Q: The target is the bacterial damage-inducible protein CinA: MTDSPTNFTPSQPSTVHHLAAQVVEACTAQGLRLGTAESTTGGLLGHLLVSVPGASKVFIGGVVAYHGHPKMNLLHVERATLKEYGSVNTHTTLAMAEGALEQLEVDIALAESGIASPTDNPDRPGGLYSLTMLHADSSEKSELVRISGDRSETMYGAAEILFGWVLEHIQNS

The starting minibinder is: QFLNPKRRERLAESSPEHRMRILKWLARLARRKGGSPEIRAKLRIIERMMREAEAEMAAEAEADDDDDDDDDQ

Predicted complex (target, then binder):
């Protein structure tokens, strides 16, 4: 909705792996289950989480919906939503997160959809990501962000933001 | 919380098939949380919304029988 997305500079991958460990620890302590609805990150969120010993207590699973069809068929994002808003939009990532909550029956779903590499369209620059954290019981956080760096750095940046939101949510509960 | 006004608004704007899917999930969530007065009240609202979505789907099915093969759009 804003004219400019929030800018974000990713940390080193080792910092993001540490955040994943903190997420698993915090969710374990709270008895919270987590699921993912990934697009551009291609499975990176799930990978980061499962690389933490004890992740099976927390991470239930994820969907990688790289194209529109799996967004509709696996996450039940409505065709009208994709048609009206496109893939990189907070309405779409909210729908993806809601689908993951429903399909995986978790407490928190993390969804993202983005543009890892530059495009010819100035409205769709490289590093543009829509990110959503949706809790089954309470709050949602959705933002359009501009993440600096190459493809890999923007994917890690998306993970960093989403994991940070989980930790913030738990602290504020 | 899980049936706050913002979520209800989004559900109302979605297709009745999608709304039914989400409502079934919310009903399961409500039943798992137990029988507090707040949860029971929300479950009753969810069940009413499910009946409304079901009625809407039934009405759409009757309308679609007359013109569902025309790709005039």

A: All structures and outcomes here are computed, not measured in an experiment.

Q: Would W25F/L29Y disrupt binding to the target?

A: No, it is predicted to enhance binding, and this variant becomes the running best. In the binder's second helix, Phe25 gives up tryptophan's hydrogen bond to the target's Leu101 backbone but still rests against Leu101, Glu102 and Ala136, and adds Glu105. Where Leu29 only grazed the target's Ala136, Tyr29 lies against it and hydrogen-bonds to Asp107. Either mutation could be responsible.

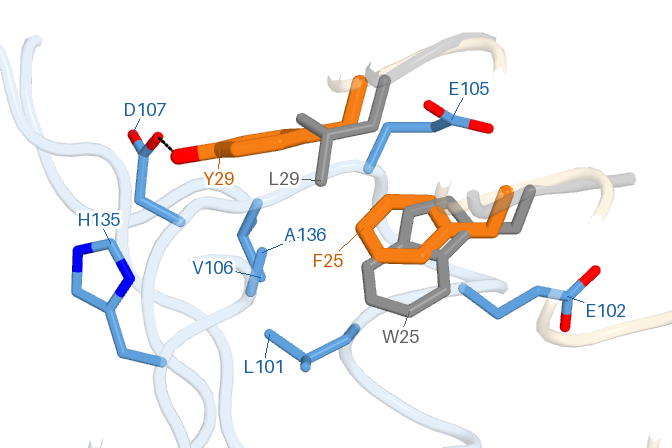
W25F/L29Y near target residues Leu101, Glu102, Asp107 and Ala136, with old side chains gray, new ones orange and the target's residues blue. Throughout, dashed lines are the polar contacts of just the one model drawn; the text follows the consensus of the predictions, so the two can differ.

Q: Were the binder to carry F2I/S15L, how would it fare against the running best?

A: Likely worse. In the binder's N-terminal loop, Ile2 trades phenylalanine's contacts with the target's Asp137 for a backbone hydrogen bond to Ser138. In the loop between the helices, Leu15 replaces serine's side-chain hydrogen bond to the target's Glu78 with packing. The binder's Tyr29 also loses Asp107, which may contribute.

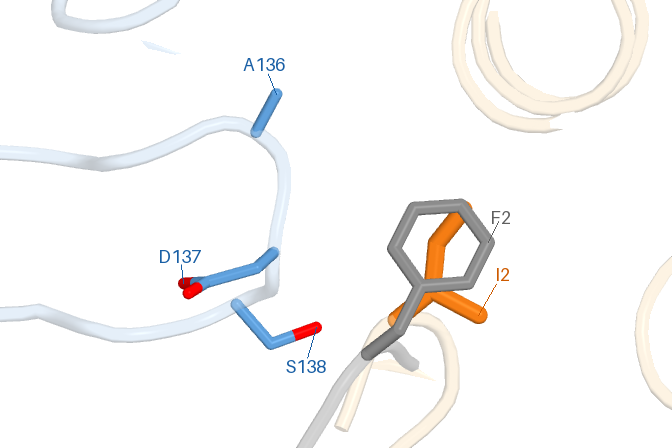
F2I beside the target's Asp137 and Ser138.

Q: What does R21L/Y29F do to affinity?

A: It reduces predicted affinity. In the second helix, Leu21 still touches the target's His76 but loses arginine's hydrogen bond to it and the contact with Glu102. Phe29 lacks the hydroxyl that bonded to the target's Asp107. Both mutations remove polar groups facing a polar surface, a plausible cost.

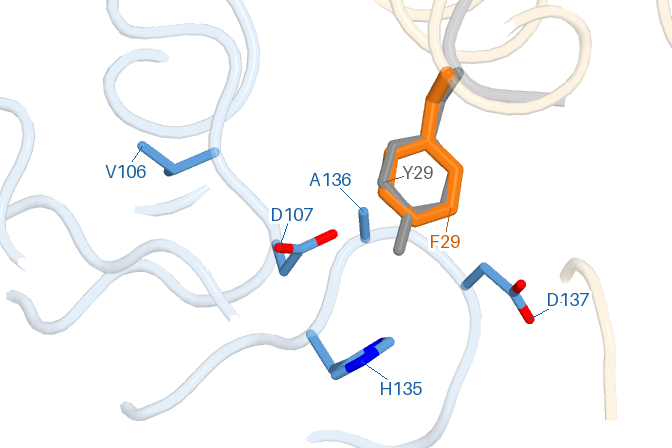
Y29F beside the target's Asp107, Ala136 and Asp137.

Q: Would Q1K/R7N/Y29H be considered affinity-maturing?

A: No, modelled affinity erodes sharply. His29 keeps the hydrogen bond to the target's Asp107, while Lys1 loses a backbone bond to Ser138. In the first helix, Arg7 reached the target's Glu98 and the Ala136 backbone; the shorter, neutral Asn7 bonds only to the Ser138 backbone. The binder's Arg10 also loses its Glu140 salt bridge, so weaker charge pairing may explain the drop.

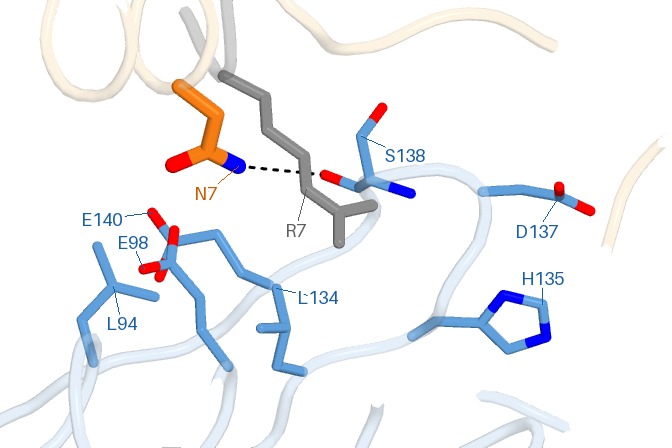
R7N amid the target's Glu98, Ser138 and Glu140.

Q: Is binding enhanced by R28H/Y29R?

A: No, predicted binding is diminished. The binder's Arg28 formed a salt bridge with the target's Glu105, whereas His28 makes no lasting contact. Arg29 pairs with the target's Asp107 and Asp137, but these new bridges apparently do not offset the losses, which again include the Arg10 bridge to Glu140.

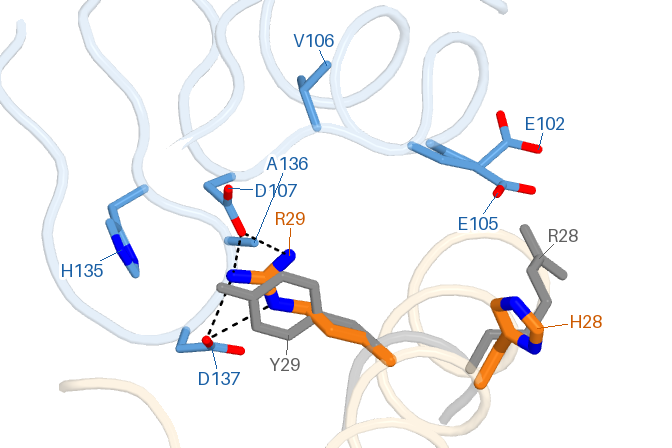
R28H/Y29R facing the target's Glu105, Asp107 and Asp137.

Q: Would S15L/H18N disrupt binding?

A: No, binding is expected to improve, and both mutations join the running best. Leu15 again lies against the target's Glu78, keeping its backbone hydrogen bond. In the second helix, His18 merely leaned on Glu78, while Asn18 hydrogen-bonds to it and to the target's His76 backbone. The small amide may supply the bond that Ser15 gave up, which could explain why S15L fares better in this pairing.

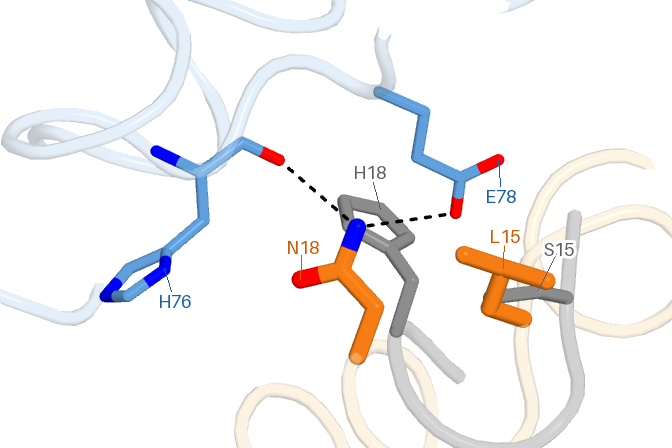
S15L/H18N beside the target's His76 and Glu78.

Q: How would a binder carrying F2I/I22L fare?

A: Likely on par with the running best, which stays unchanged. Ile2 again exchanges the target's Asp137 for Ser138. In the second helix, Ile22 sat against the target's Glu98, while Leu22 only brushes Glu98 and Glu102. Gains and losses elsewhere seem to balance.

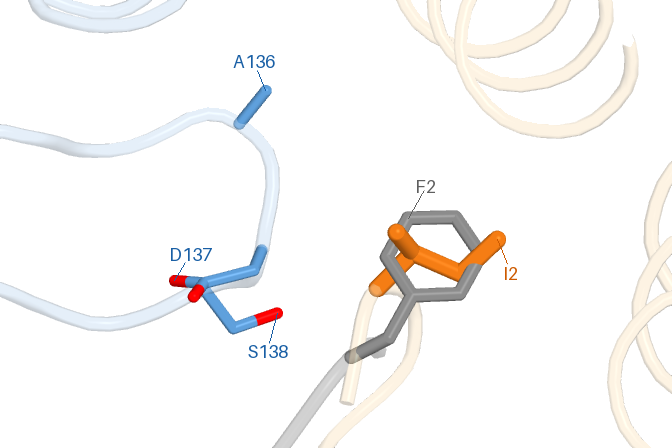
F2I near the target's Ala136, Asp137 and Ser138.

Q: What does N4D/R21Y do to affinity?

A: It greatly reduces predicted affinity. Asn4 skimmed the target's Ser138, but Asp4 makes no stable contact, and the binder's Lys6 loses its bridge to Glu140. Tyr21 keeps the target's His76 but not Glu102. Both mutations make the binder more negative, which probably suits this acidic surface poorly.

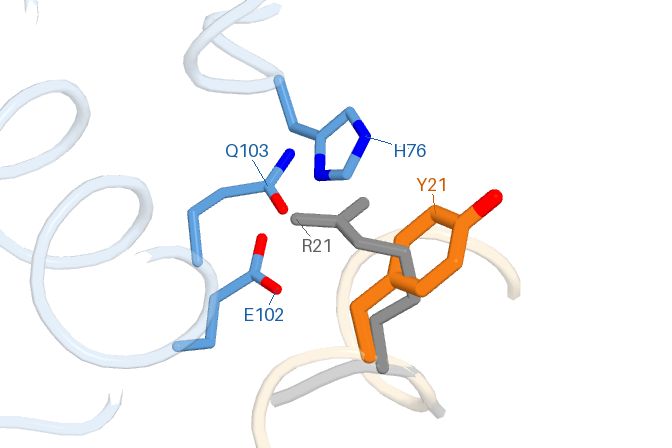
R21Y beside the target's His76 and Glu102.

Q: Would R21F/I22W count as affinity-maturing?

A: No, it is predicted to be far worse, with no reliable placement on the target. Arg21 lay against the target's His76 and Glu102, and Ile22 against Glu98. Two bulky rings might crowd this spot, but there are no trustworthy new contacts to show it.

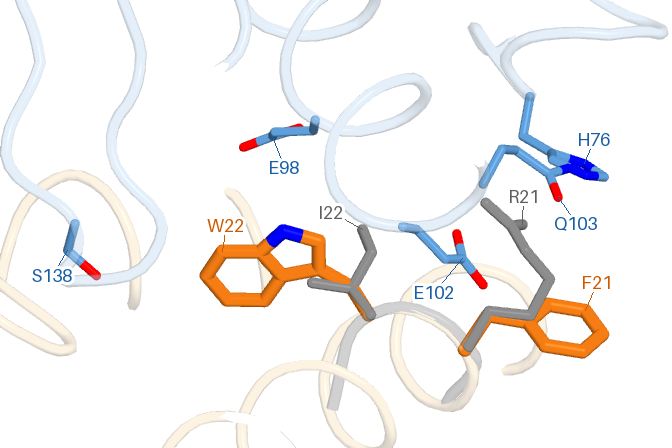
R21F/I22W near the target's His76, Glu98 and Glu102.

Q: Is binding enhanced by L3M/R32L?

A: No, it is diminished in the model. Met3 loses the backbone hydrogen bond that Leu3 made to the target's Ser138. Leu32, in the second helix, escapes arginine's closeness to the target's like-charged Arg33 but forfeits the Glu105 salt bridge. Relieving that repulsion seems insufficient compensation.

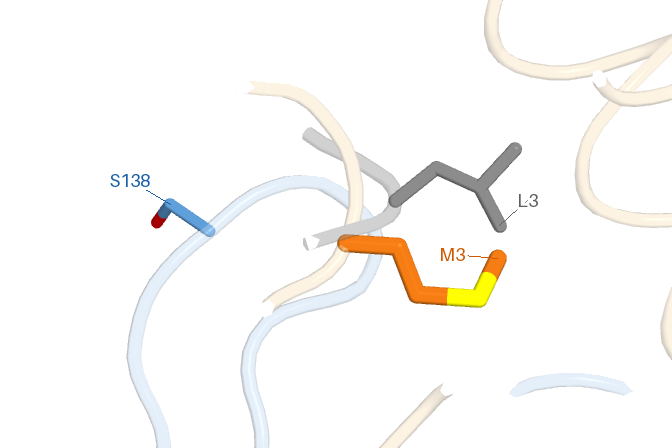
L3M beside the target's Ser138.

Q: Would K6R/R7N/F25R disrupt binding?

A: Yes, predicted binding is severely disrupted, and the binder's position becomes uncertain. Lys6 paired with the target's Glu140, Arg7 engaged Glu98, Ala136 and Ser138, and Phe25 covered Leu101 and Ala136. Putting a charge on that nonpolar patch could be costly, though R7N also appeared in an earlier steep drop.

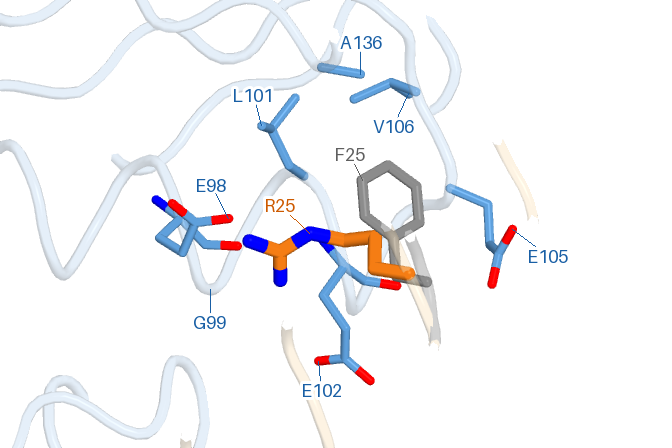
F25R, with the variant laid onto the earlier design's pose, near the target's Leu101, Glu102 and Ala136.

Q: With R7I/R32K, how would the binder fare?

A: Likely worse than the running best, and its pose shifts. Ile7 nestles against the target's Leu94, Leu134, Ser138 and Glu140, but cannot make arginine's salt bridge or side-chain hydrogen bonds. Lys32 retains the charge yet loses the target's Glu105, hinting that arginine's reach matters.

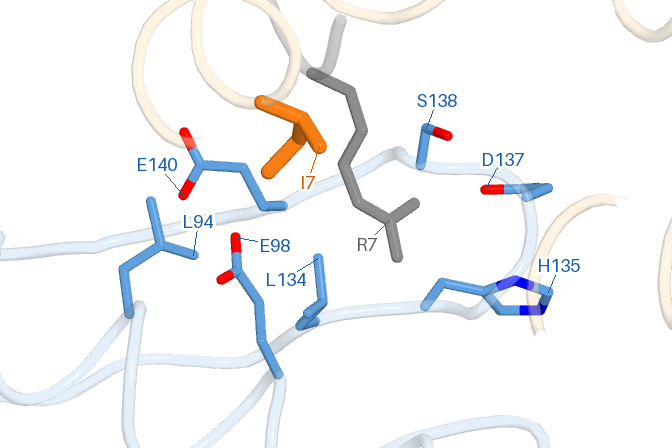
R7I among the target's Leu94, Leu134, Ser138 and Glu140.

Q: What does L3Y/N4H/R28A do to affinity?

A: It lowers computed affinity. Tyr3 and His4 only skim the target's loop around Asp137 and Ser138, and the backbone bond from binder position 3 disappears. Ala28 cannot bridge to the target's Glu105, and the binder's Lys6 loses Glu140. The new rings appear to offer little in return.

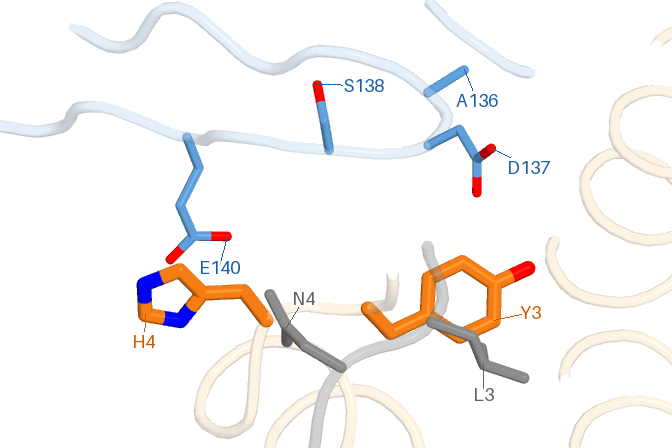
L3Y/N4H alongside the target's Asp137, Ser138 and Glu140.

Q: Would Q1S/S14M/I22F be considered affinity-maturing?

A: Yes, predicted affinity matures, and this becomes the running best. Ser1, like glutamine, hardly engages the target. Loop residue Ser14 grazed the target's Glu78, whereas Met14 reaches Glu98. Phe22 extends isoleucine's Glu98 contact to Leu101 and Glu102, and the binder's Arg10 takes over the Glu98 salt bridge from Arg7. Fuller coverage of this target helix is a likely reason, though no mutation is isolated.

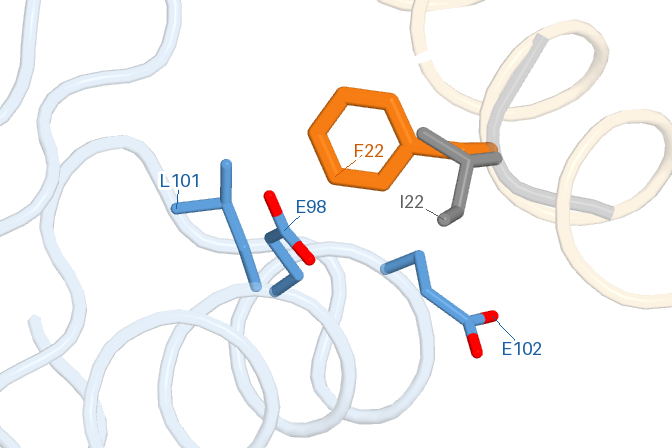
I22F against the target's Glu98, Leu101 and Glu102.

Q: Is binding enhanced by M14R/N18K?

A: No, it is expected to weaken. Arg14 replaces methionine's packing with salt bridges to the target's Glu78 and Glu98 and a bond to the His76 backbone. Lys18 rests against His76 but loses both of asparagine's hydrogen bonds. Well-placed bonds may matter more here than extra positive charge.

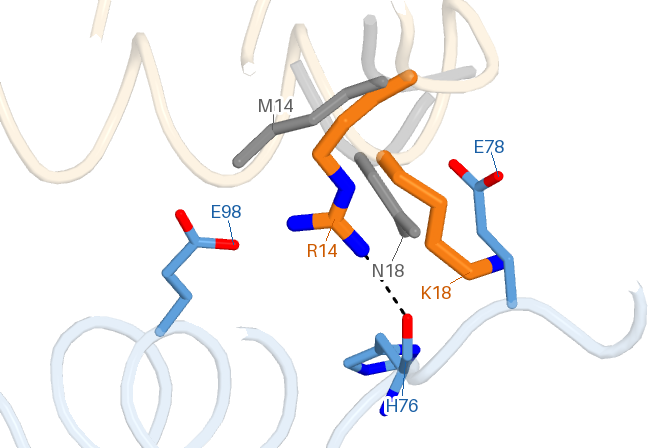
M14R/N18K near the target's His76, Glu78 and Glu98.

Q: Would E13K/N18Y/Y29R disrupt binding?

A: Yes, the prediction is far worse and yields no dependable binding arrangement. Glu13, in the first helix, only brushed the target's Glu78, Asn18 bonded to His76 and Glu78, and Tyr29 lay against Ala136. Tyrosine may be too large for asparagine's place, but the cause is unresolved.

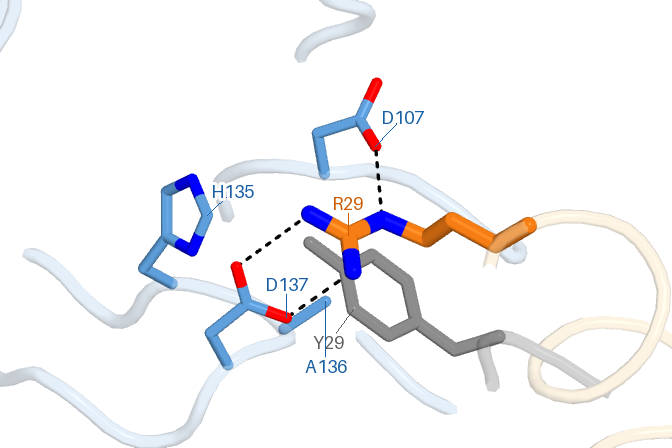
Y29R near the target's Asp107, Ala136 and Asp137.

Q: Were the binder to carry R10E/L15I/R32W, how would it fare?

A: Likely far worse, with no convincing docked position. Arg10 bridged to the target's Glu98, Leu15 held Glu78, and Arg32 bridged to Glu105 and Asp107. Glu10 would presumably repel its former partner, and Trp32 cannot form salt bridges.

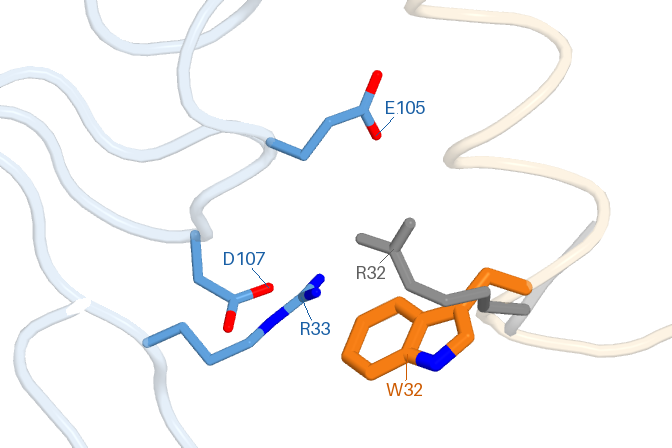
R32W, with the variant laid onto the earlier design's pose, near the target's Arg33, Glu105 and Asp107.

Q: What does R10L/L26Y/R32F do to affinity?

A: It sharply reduces predicted affinity. In the second helix, Leu26 scarcely reached the target's Ala136, while Tyr26 contacts it and hydrogen-bonds to Glu98. But Leu10 only grazes the target's Leu94, and Phe32 finds no steady partner. Losing both arginines' salt bridges probably outweighs the gain.

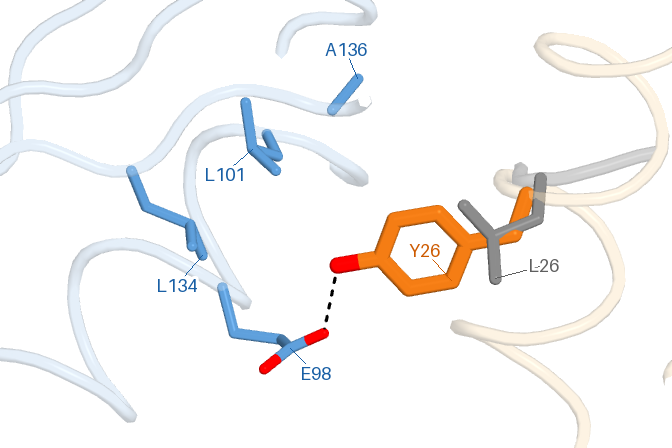
L26Y among the target's Glu98, Leu101 and Ala136.

Q: Which design comes out best overall?

A: The one combining W25F/L29Y, S15L/H18N and Q1S/S14M/I22F. It is predicted to bind far better than the start, with a confidently modelled interface.

Its sequence is: SFLNPKRRERLAEMLPENRMRFLKFLARYARRKGGSPEIRAKLRIIERMMREAEAEMAAEAEADDDDDDDDDQ

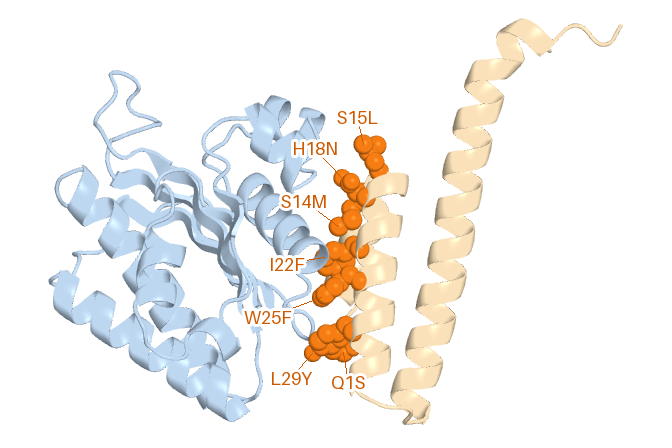
The final complex, with the target pale blue, the binder pale orange and side chains that differ from the start as orange spheres.

Q: What does this target want from a binder?

A: The predictions favor a nonpolar and aromatic center ringed by positive charges. Binder residues Met14, Phe22, Phe25 and Tyr29 cover the target's Glu98, Leu101, Glu102 and Ala136. Leu15 and the small, polar Asn18 hold the target's loop at His76 and Glu78.

Around them, the binder's Lys6 pairs with the target's Glu140, Arg10 with Glu98, Arg28 with Glu105, and Arg32 with Glu105 and Asp107. Binder Arg7 bonds to the target's His135 and Ala136 backbone, and Arg21 lies against His76 and Glu102.

The predictions disfavor replacing those arginines, adding acidic residues, or putting charges at binder positions 18, 25 or 29, even though Arg29 can form salt bridges. Because every variant combines mutations, these preferences for individual positions remain inferences.